# Design review: a minibinder against Pleistophoridae profilin

Target, profilin from Pleistophoridae (possibly a single domain): MSDQQEDDSLAQWEEFFERNKKEGKEYFLVQNFYSKDNFHFSDSNTKCTAKDAMQYVSLLDKEDFSSGVTFSNNKYTFIKKFEYSSKENLPLYFFLSKEEVVGDDKERVSLIVKFITDEVIFIGKCLNSKKTTAINFVGKNYNYY

Starting minibinder, 92 residues: MESNREKLKNLYKKLLEFAKKIEGKEKMSDEDYDELIDLIEEYRPISKEIGDLKEYIEEDSSNDPDEDDAKFYKELAQKMEEIIDFILSKNQ

Co-folded model of the target and the binder:
């Protein structure tokens, strides 16, 4: 009975991601759902590296964002930290690619990192043309409380 | 090398000009995003100094002769935040 509690919790996190991943494909080119030493789900074959993930995990405790972050060897500049009225709704960190562009139109991209818990994060890459709706989607759907 | 006050004045002018340039645009160009990144990277060292100055002013035991500078730094920070919020509201 107790051993199945841990398996049920992992399955619940996977179901949480699967449910949100489908709607999220409207906004995101790449979606990752990550917890160190626990799981790393992706909507594709593209996953951030462990080195990149350590940069994201550290954001919650940072006050200086000058170094930005990377995703698969592409640099992203910190733009804004979104804080919510409920303390249990942890921040969203929004980044803009320094150089990375995608698609035939060579559109600039953004990176969104949202904390669900201090150990569970969502990481998404979206086109800049979708950044506002992506931010709102993540803020609404990627909170545990 | 420019003093921090001169850097702030130049940055504020650049922010006003950038805000005016993007005001009427439906979609920011790639060059507009490059300029935004340059402005943010110019601002960020000054923002750290603003934070340090603000902490000093709040100390109980000292008068800070740079109170007018602290007020100007606050206005610059507010303007940068306004520009970022405006840009983040402009996508489809």

The site centres on the target's strands, where hydrophobic F78, I79, F94 and L96 lie among positively charged K80, K98 and R108. The binder's helix 2 runs from target R108 across L96 to the loop carrying S66. Its helix 3 meets target K80, F94 and the helical residues K131 and T132.

All structures and outcomes here are computed predictions, and none is a laboratory measurement. Each step applies several swaps together to the best design so far, called the parent.

## Helix 2 and the target's strands

Step 1 is D30E/L36Q/I37R. Binder D30 makes a salt bridge and a backbone hydrogen bond to target R108, L36 grazes target L96, and I37 rests on target T77, L96 and K98. The predicted effect on binding, judged against the parent, is a large reduction. No reliable pose emerges. Arginine at 37 would bring a positive charge near target K98 and R108, a plausible cause, though the swaps cannot be separated.

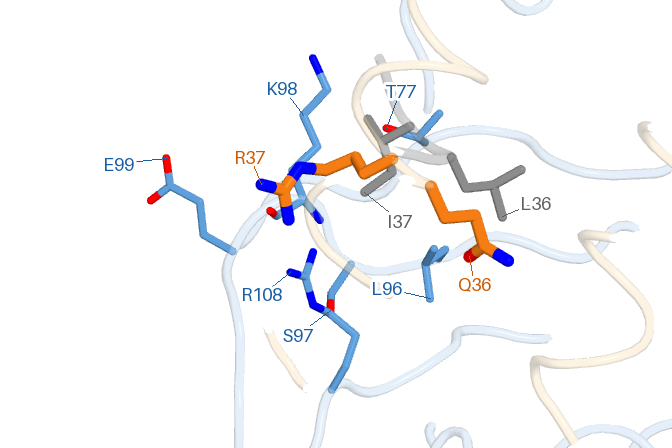
I37R and L36Q overlaid on the parent's pose near target T77, L96, K98 and R108, with old side chains gray, new ones orange and target residues blue. Throughout, dashed lines are the polar contacts of just the one model drawn; some don't hold up in repeat predictions, and the text doesn't count them.

Step 2, D30E/Y33D/I37F, revisits D30 and I37 and replaces Y33, which lies against target L96 and N128 and hydrogen-bonds to K131. Compared with the parent, its predicted binding is far worse. The binder cannot be placed with confidence. Losing a ring at 33 while adding bulk at 37 may spoil the fit around target L96.

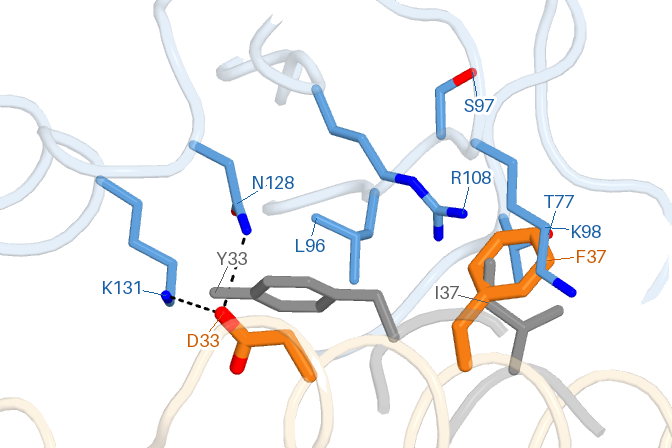
I37F and Y33D near target T77, L96, K98, N128 and K131.

Step 3 is D34Q/L36I/I84V. Binder D34 pairs with target R108, L36 sits at the edge of target L96, and I84 leans on target K80. Once these swaps are introduced, the modelled interaction weakens. Q34 holds target R108 by a hydrogen bond alone and I36 has no lasting contact, although V84 still meets target K80 and E41 adds packing on target K98. The lost charge pair may contribute.

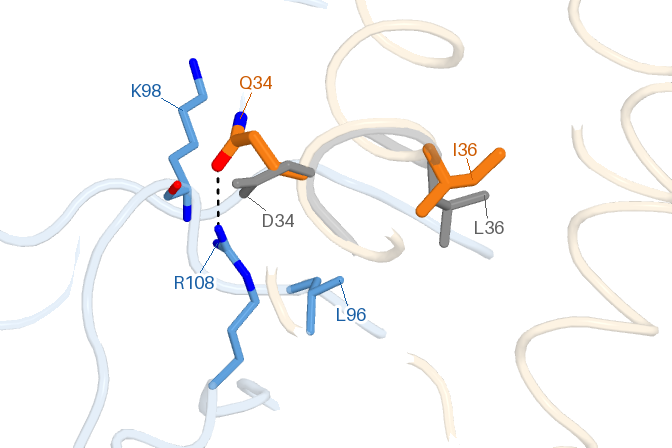
D34Q and L36I beside target L96, K98 and R108.

## Around target F78 and R108

Step 4 is L36H/R44I/I87L. Binder R44 lies against target S66 and F78 and hydrogen-bonds to the F78 backbone, while L36 and I87 only brush target L96 and K131, respectively. In predicted binding, this is a long way back from the parent. The pose is unresolved. Isoleucine's side chain cannot donate a hydrogen bond, so losing the link to target F78 is one possible reason.

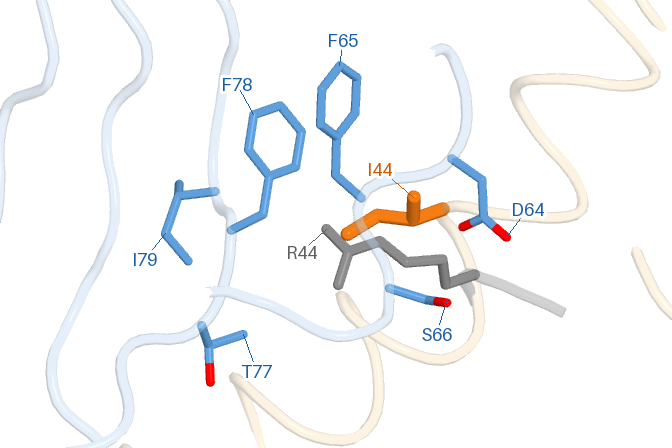
R44I beside target F65, S66, F78 and I79.

Step 5 is I40F/E41N/E81D. Binder E41 forms a salt bridge with target K98, I40 skims target T77 through I79, and E81 just reaches target K80. The computed effect on binding is a reduction. F40 packs against target I79 and N41 hydrogen-bonds to target T77, but the bridge is gone and D81 has no stable partner. The new contacts apparently do not repay those losses.

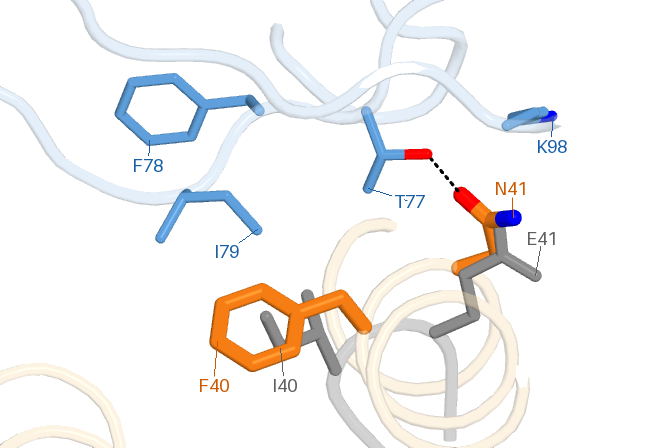
I40F and E41N with target T77, F78, I79 and K98.

Step 6, D30N/Y33E/E41D, changes the binder's partners for target R108, L96 and K98, in that order. Its predicted binding is about equivalent to the parent's, and the parent stays. N30 keeps the backbone bond to target R108 and adds a bond to the target's K106 backbone. E33 now forms a salt bridge with target R108, while D41 bridges to target K98 and bonds to T77. The acid gained at 33 may offset the lost ring and the charge removed at 30.

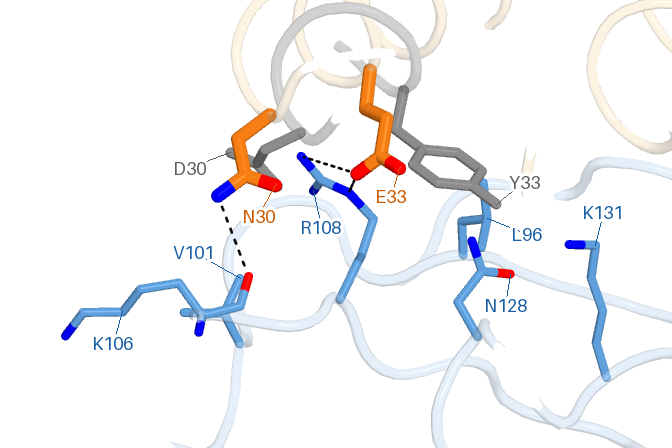
Y33E and D30N among target L96, K106, R108 and N128.

Step 7 is E41A/R44W/I87E, replacing the bridge to target K98, the arginine on target F78 and a faint contact with target K131. With these swaps, the predicted interaction weakens sharply. W44 keeps the bond to the target's F78 backbone and E87 pairs with target K131, but A41 scarcely reaches target T77 and Y33 stops packing on target N128. As in step 5, losing the acid at 41 is a suspect.

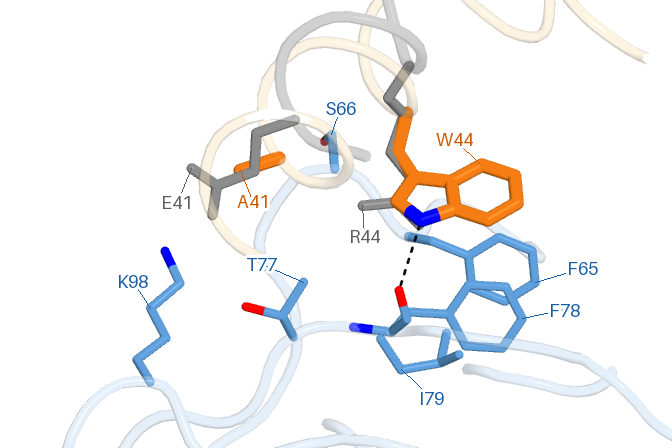
R44W and E41A with target F65, T77, F78 and K98.

Step 8 is I40E/R44E/D85E. Binder I40 and R44 face the target strand around F78, and D85 forms a salt bridge with target K80. In computed binding, the variant falls far behind the parent. It has no dependable pose. Acids at 40 and 44 probably suit this partly hydrophobic patch poorly, and glutamate cannot donate the bond that arginine did.

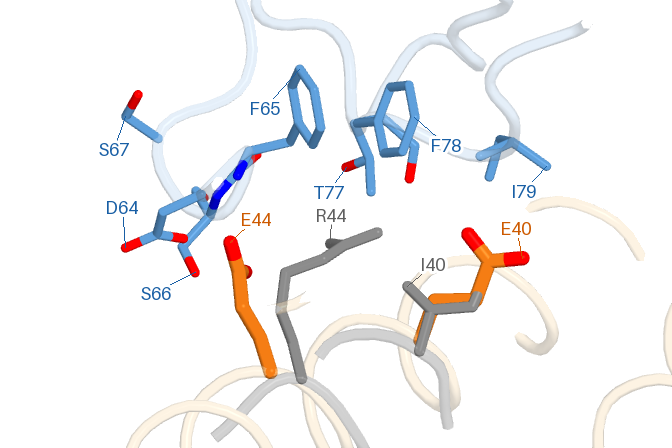
R44E and I40E overlaid on the parent's pose near target D64, S66, F78 and I79.

## Helix 3 and its helix 2 neighbours

Step 9, E81T/I84V/I87G, stays within helix 3, where I84 packs against target K80, and E81 and I87 lightly touch target K80 and K131. The expected effect is a reduction in binding. T81 loses regular contact, and V84 and G87 only graze the target. Smaller side chains likely loosen the packing, and glycine may also destabilize the helix.

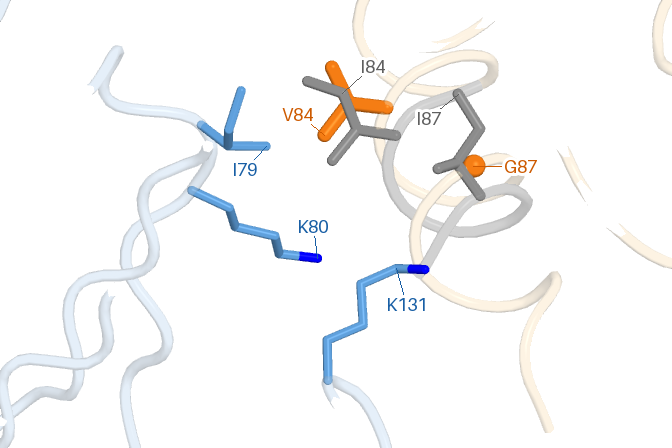
I84V and I87G near target I79, K80 and K131.

Step 10, D30E/D34T/R44W, alters both acids paired with target R108 and the arginine on target F78. Against the parent, its binding is predicted to be about the same, and it is not carried forward. E30 keeps a salt bridge to target R108, and T34 hydrogen-bonds to it. W44 covers target S66, F78 and I79 and retains the bond to the F78 backbone. Tryptophan is thus tolerable here, which points suspicion in step 7 toward E41A or I87E.

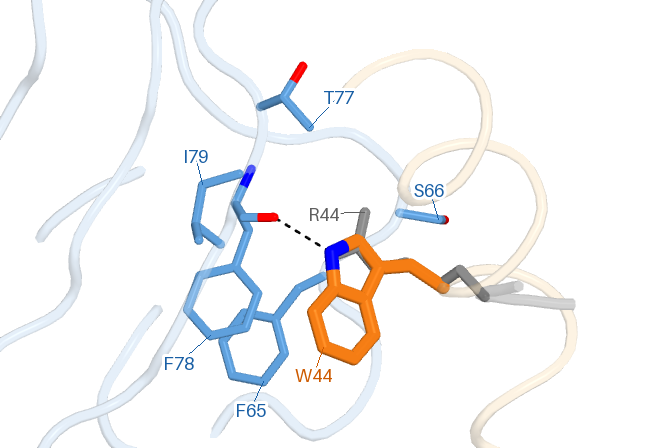
R44W with target S66, F78 and I79.

Step 11 is I37F/R44M/L88K. Besides the strand contacts at 37 and 44, it changes L88, which nests among target K80, F82, F94 and K131 and bonds through its backbone to T132. Once the swaps are in, the modelled interaction weakens greatly. No trustworthy placement results. Lysine at 88 would put charge between the target's aromatic rings and lysines, although either other swap could also be responsible.

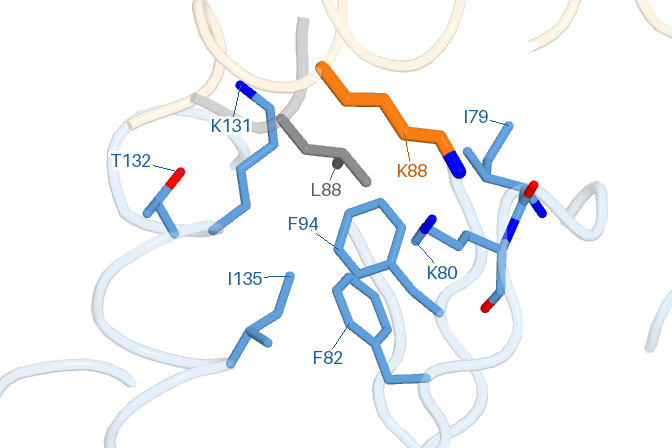
L88K overlaid on the parent's pose among target K80, F82, F94 and K131.

Step 12, Y33M/R44M/L88D, replaces the binder residues resting on target L96, F78 and F94. In predicted binding, it is a major setback from the parent. The pose is again uncertain. Burying aspartate at 88 is probably costly despite the nearby target lysines, and methionine at 44 offers no side-chain hydrogen-bond donor.

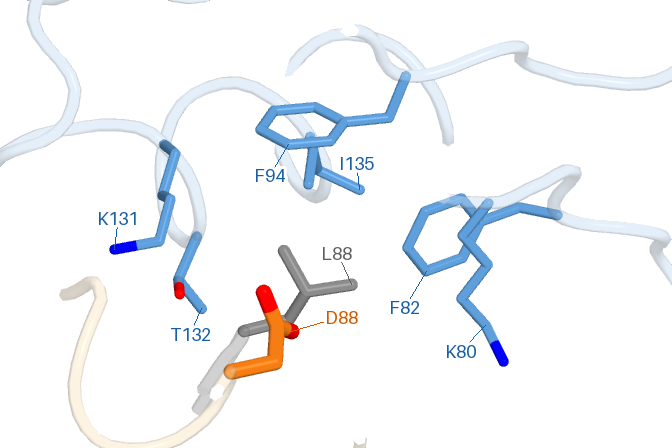
L88D overlaid on the parent's pose among target K80, F82, F94 and K131.

Step 13 is Y33E/E81Y/D85E, changing the ring on target L96 and both acids near target K80. The computed effect on binding is a large reduction. With no settled pose, contacts cannot explain it. Y33E is tolerated in step 6, so either the helix 3 swaps are harmful or E33 depends on its accompanying changes.

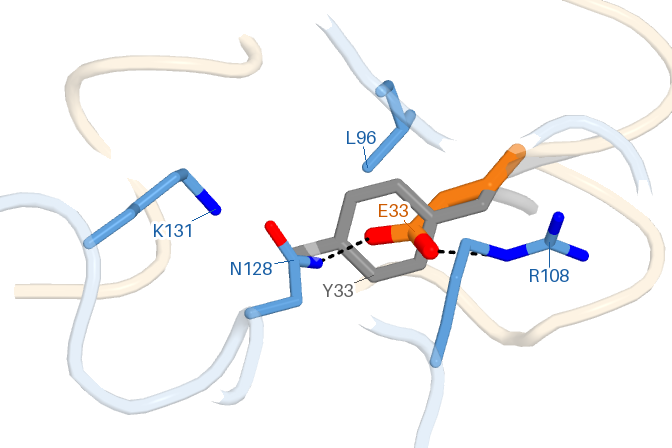
Y33E near target L96, R108, N128 and K131.

## The S66 loop and the interface rim

Step 14 is E41A/R44D/S89K. Binder E41 and R44 hold target K98 and F78, while S89 hardly reaches target T132. Set against the parent, its predicted binding is much worse. The binder finds no convincing position, plausibly because it gives up both the bridge to target K98 and the bond to target F78.

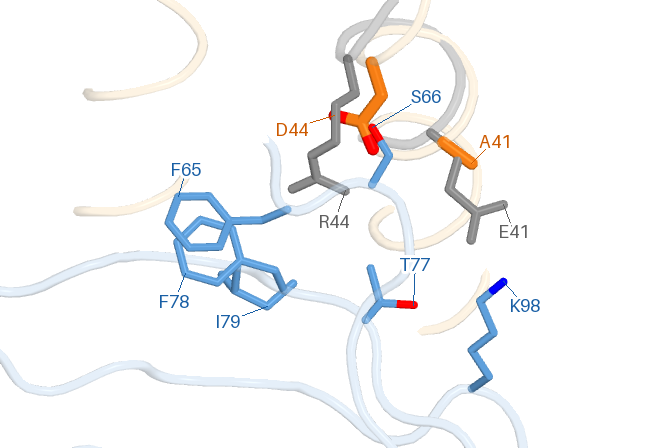
R44D and E41A overlaid on the parent's pose near target S66, F78 and K98.

Step 15 is R44N/P45K/Q92N. Binder R44 sits on target S66 and F78, P45 has no consistent contact, and terminal Q92 brushes target S129, K130 and T133. With these swaps, the predicted interaction strengthens, and the variant becomes the parent. N44 keeps the contact with target S66 and the bond to the F78 backbone, while K45 and N92 only graze target S66 and S129. These contacts do not explain the gain. Removing a proline may steady helix 2, but no variant isolates that swap.

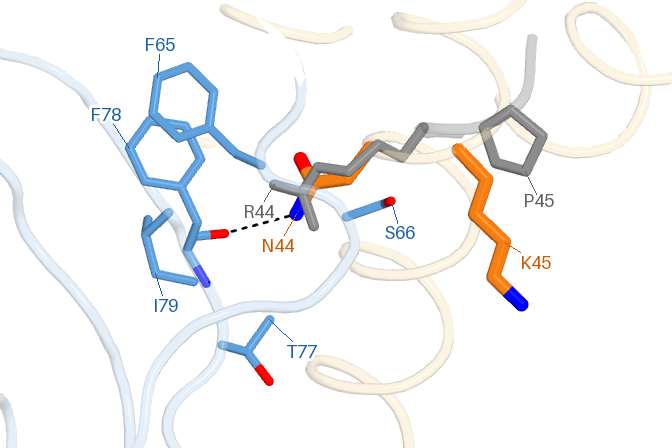
R44N and P45K beside target F65, S66 and F78.

Step 16 is K27R/E41Q/N44H. In the new parent, loop residue K27 has no regular partner, E41 bonds to target T77 and bridges to K98, and N44 bonds to target F78. In modelled binding, this is a move backward. H44 preserves its bond and R27 skims target D105 and E107, but Q41 nearly lets go of target T77 and K98. Since glutamine is close to glutamate in size, the missing charge is the likely cause.

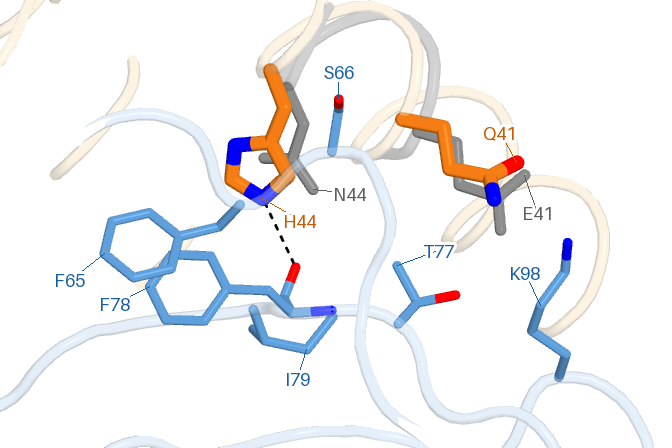
N44H and E41Q with target S66, T77, F78 and K98.

## The patch around target L96

Step 17 is Y33W/L36F/G51Q. In this parent, Y33 lies on target L96 and R108 and hydrogen-bonds to N128, L36 grazes target L96, and G51 makes no lasting contact. The predicted effect on binding is a large improvement, and all three swaps pass into the parent. W33 packs against target L96, R108 and N128, and F36 spans target I79 and L96. Binder I37 trades target K98 for R108, while N44 and E81 gain packing on target F65 and K80. Q51 has no steady partner, so the rings' fuller coverage of the hydrophobic patch is the likeliest reason, though neither can be credited alone.

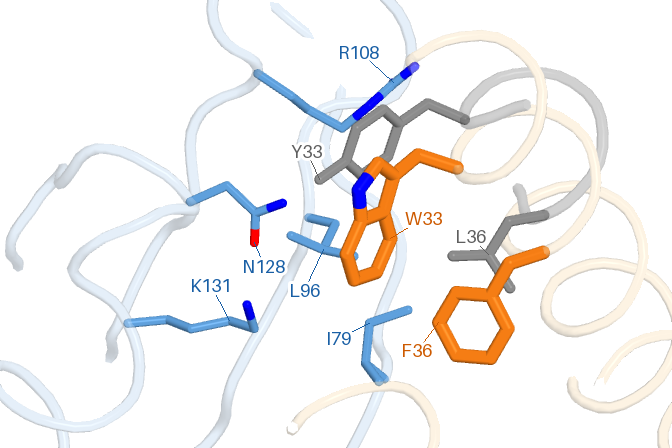
Y33W and L36F with target I79, L96, R108 and N128.

Step 18 is I37N/K45Q/E81P. Binder I37 rests on target T77, L96 and R108, K45 brushes target S66, and E81 packs and pairs with target K80. The variant's predicted binding is worse than the parent's, so it is dropped. N37 hydrogen-bonds to target T77 and the S97 backbone, Q45 packs against target S66, and P81 loses target K80. The polar bonds probably cannot make up for the lost packing and salt bridge, and proline may distort helix 3.

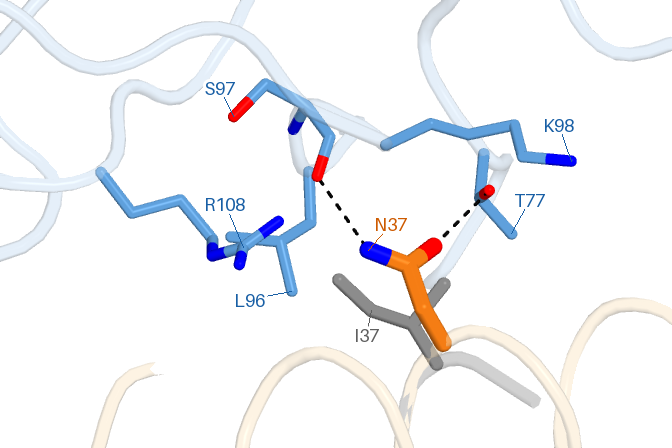
I37N among target T77, L96, S97 and R108.

## The whole interface

The best design carries Y33W/L36F/R44N/P45K/G51Q/Q92N, from steps 15 and 17. Its interface is modelled with confidence, and its predicted binding is far better than the starting design's.

Final sequence: MESNREKLKNLYKKLLEFAKKIEGKEKMSDEDWDEFIDLIEEYNKISKEIQDLKEYIEEDSSNDPDEDDAKFYKELAQKMEEIIDFILSKNN

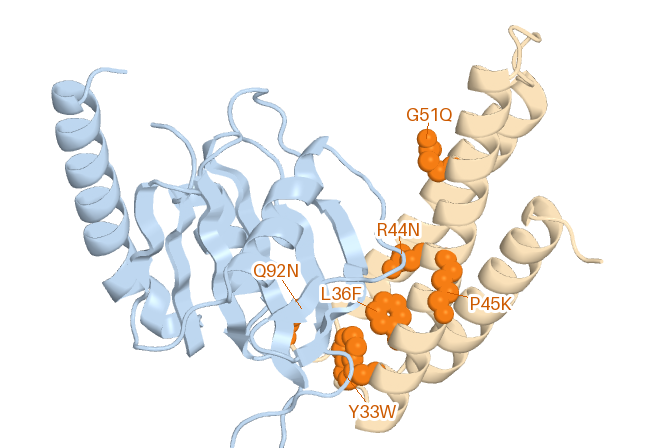
The final complex, with the target pale blue, the binder pale orange and side chains that differ from the start as orange spheres.

The predictions favor a hydrophobic centre: aromatic rings at binder 33 and 36 over the target's I79 and L96 patch, isoleucine at 37, and leucine at 88 against target F94 and K131. Around it they favor acids facing the target's positive charges, with binder 41 on target K98, 30 and 34 near target R108, and 81 and 85 on target K80. The acids near target R108 tolerate some rearrangement, whereas every variant without an acid at 41 fares worse. At binder 44, they favor a side chain that can donate a hydrogen bond to the target's F78 backbone. Asparagine does so in the best design, and arginine, tryptophan and histidine also keep the bond.

The predictions disfavor charge at binder 88, polar or bulkier residues at 37, acidic or aliphatic residues at 44, and trimmed or helix-breaking residues along helix 3. Because the swaps always come in groups, each of these preferences is an inference from combined changes.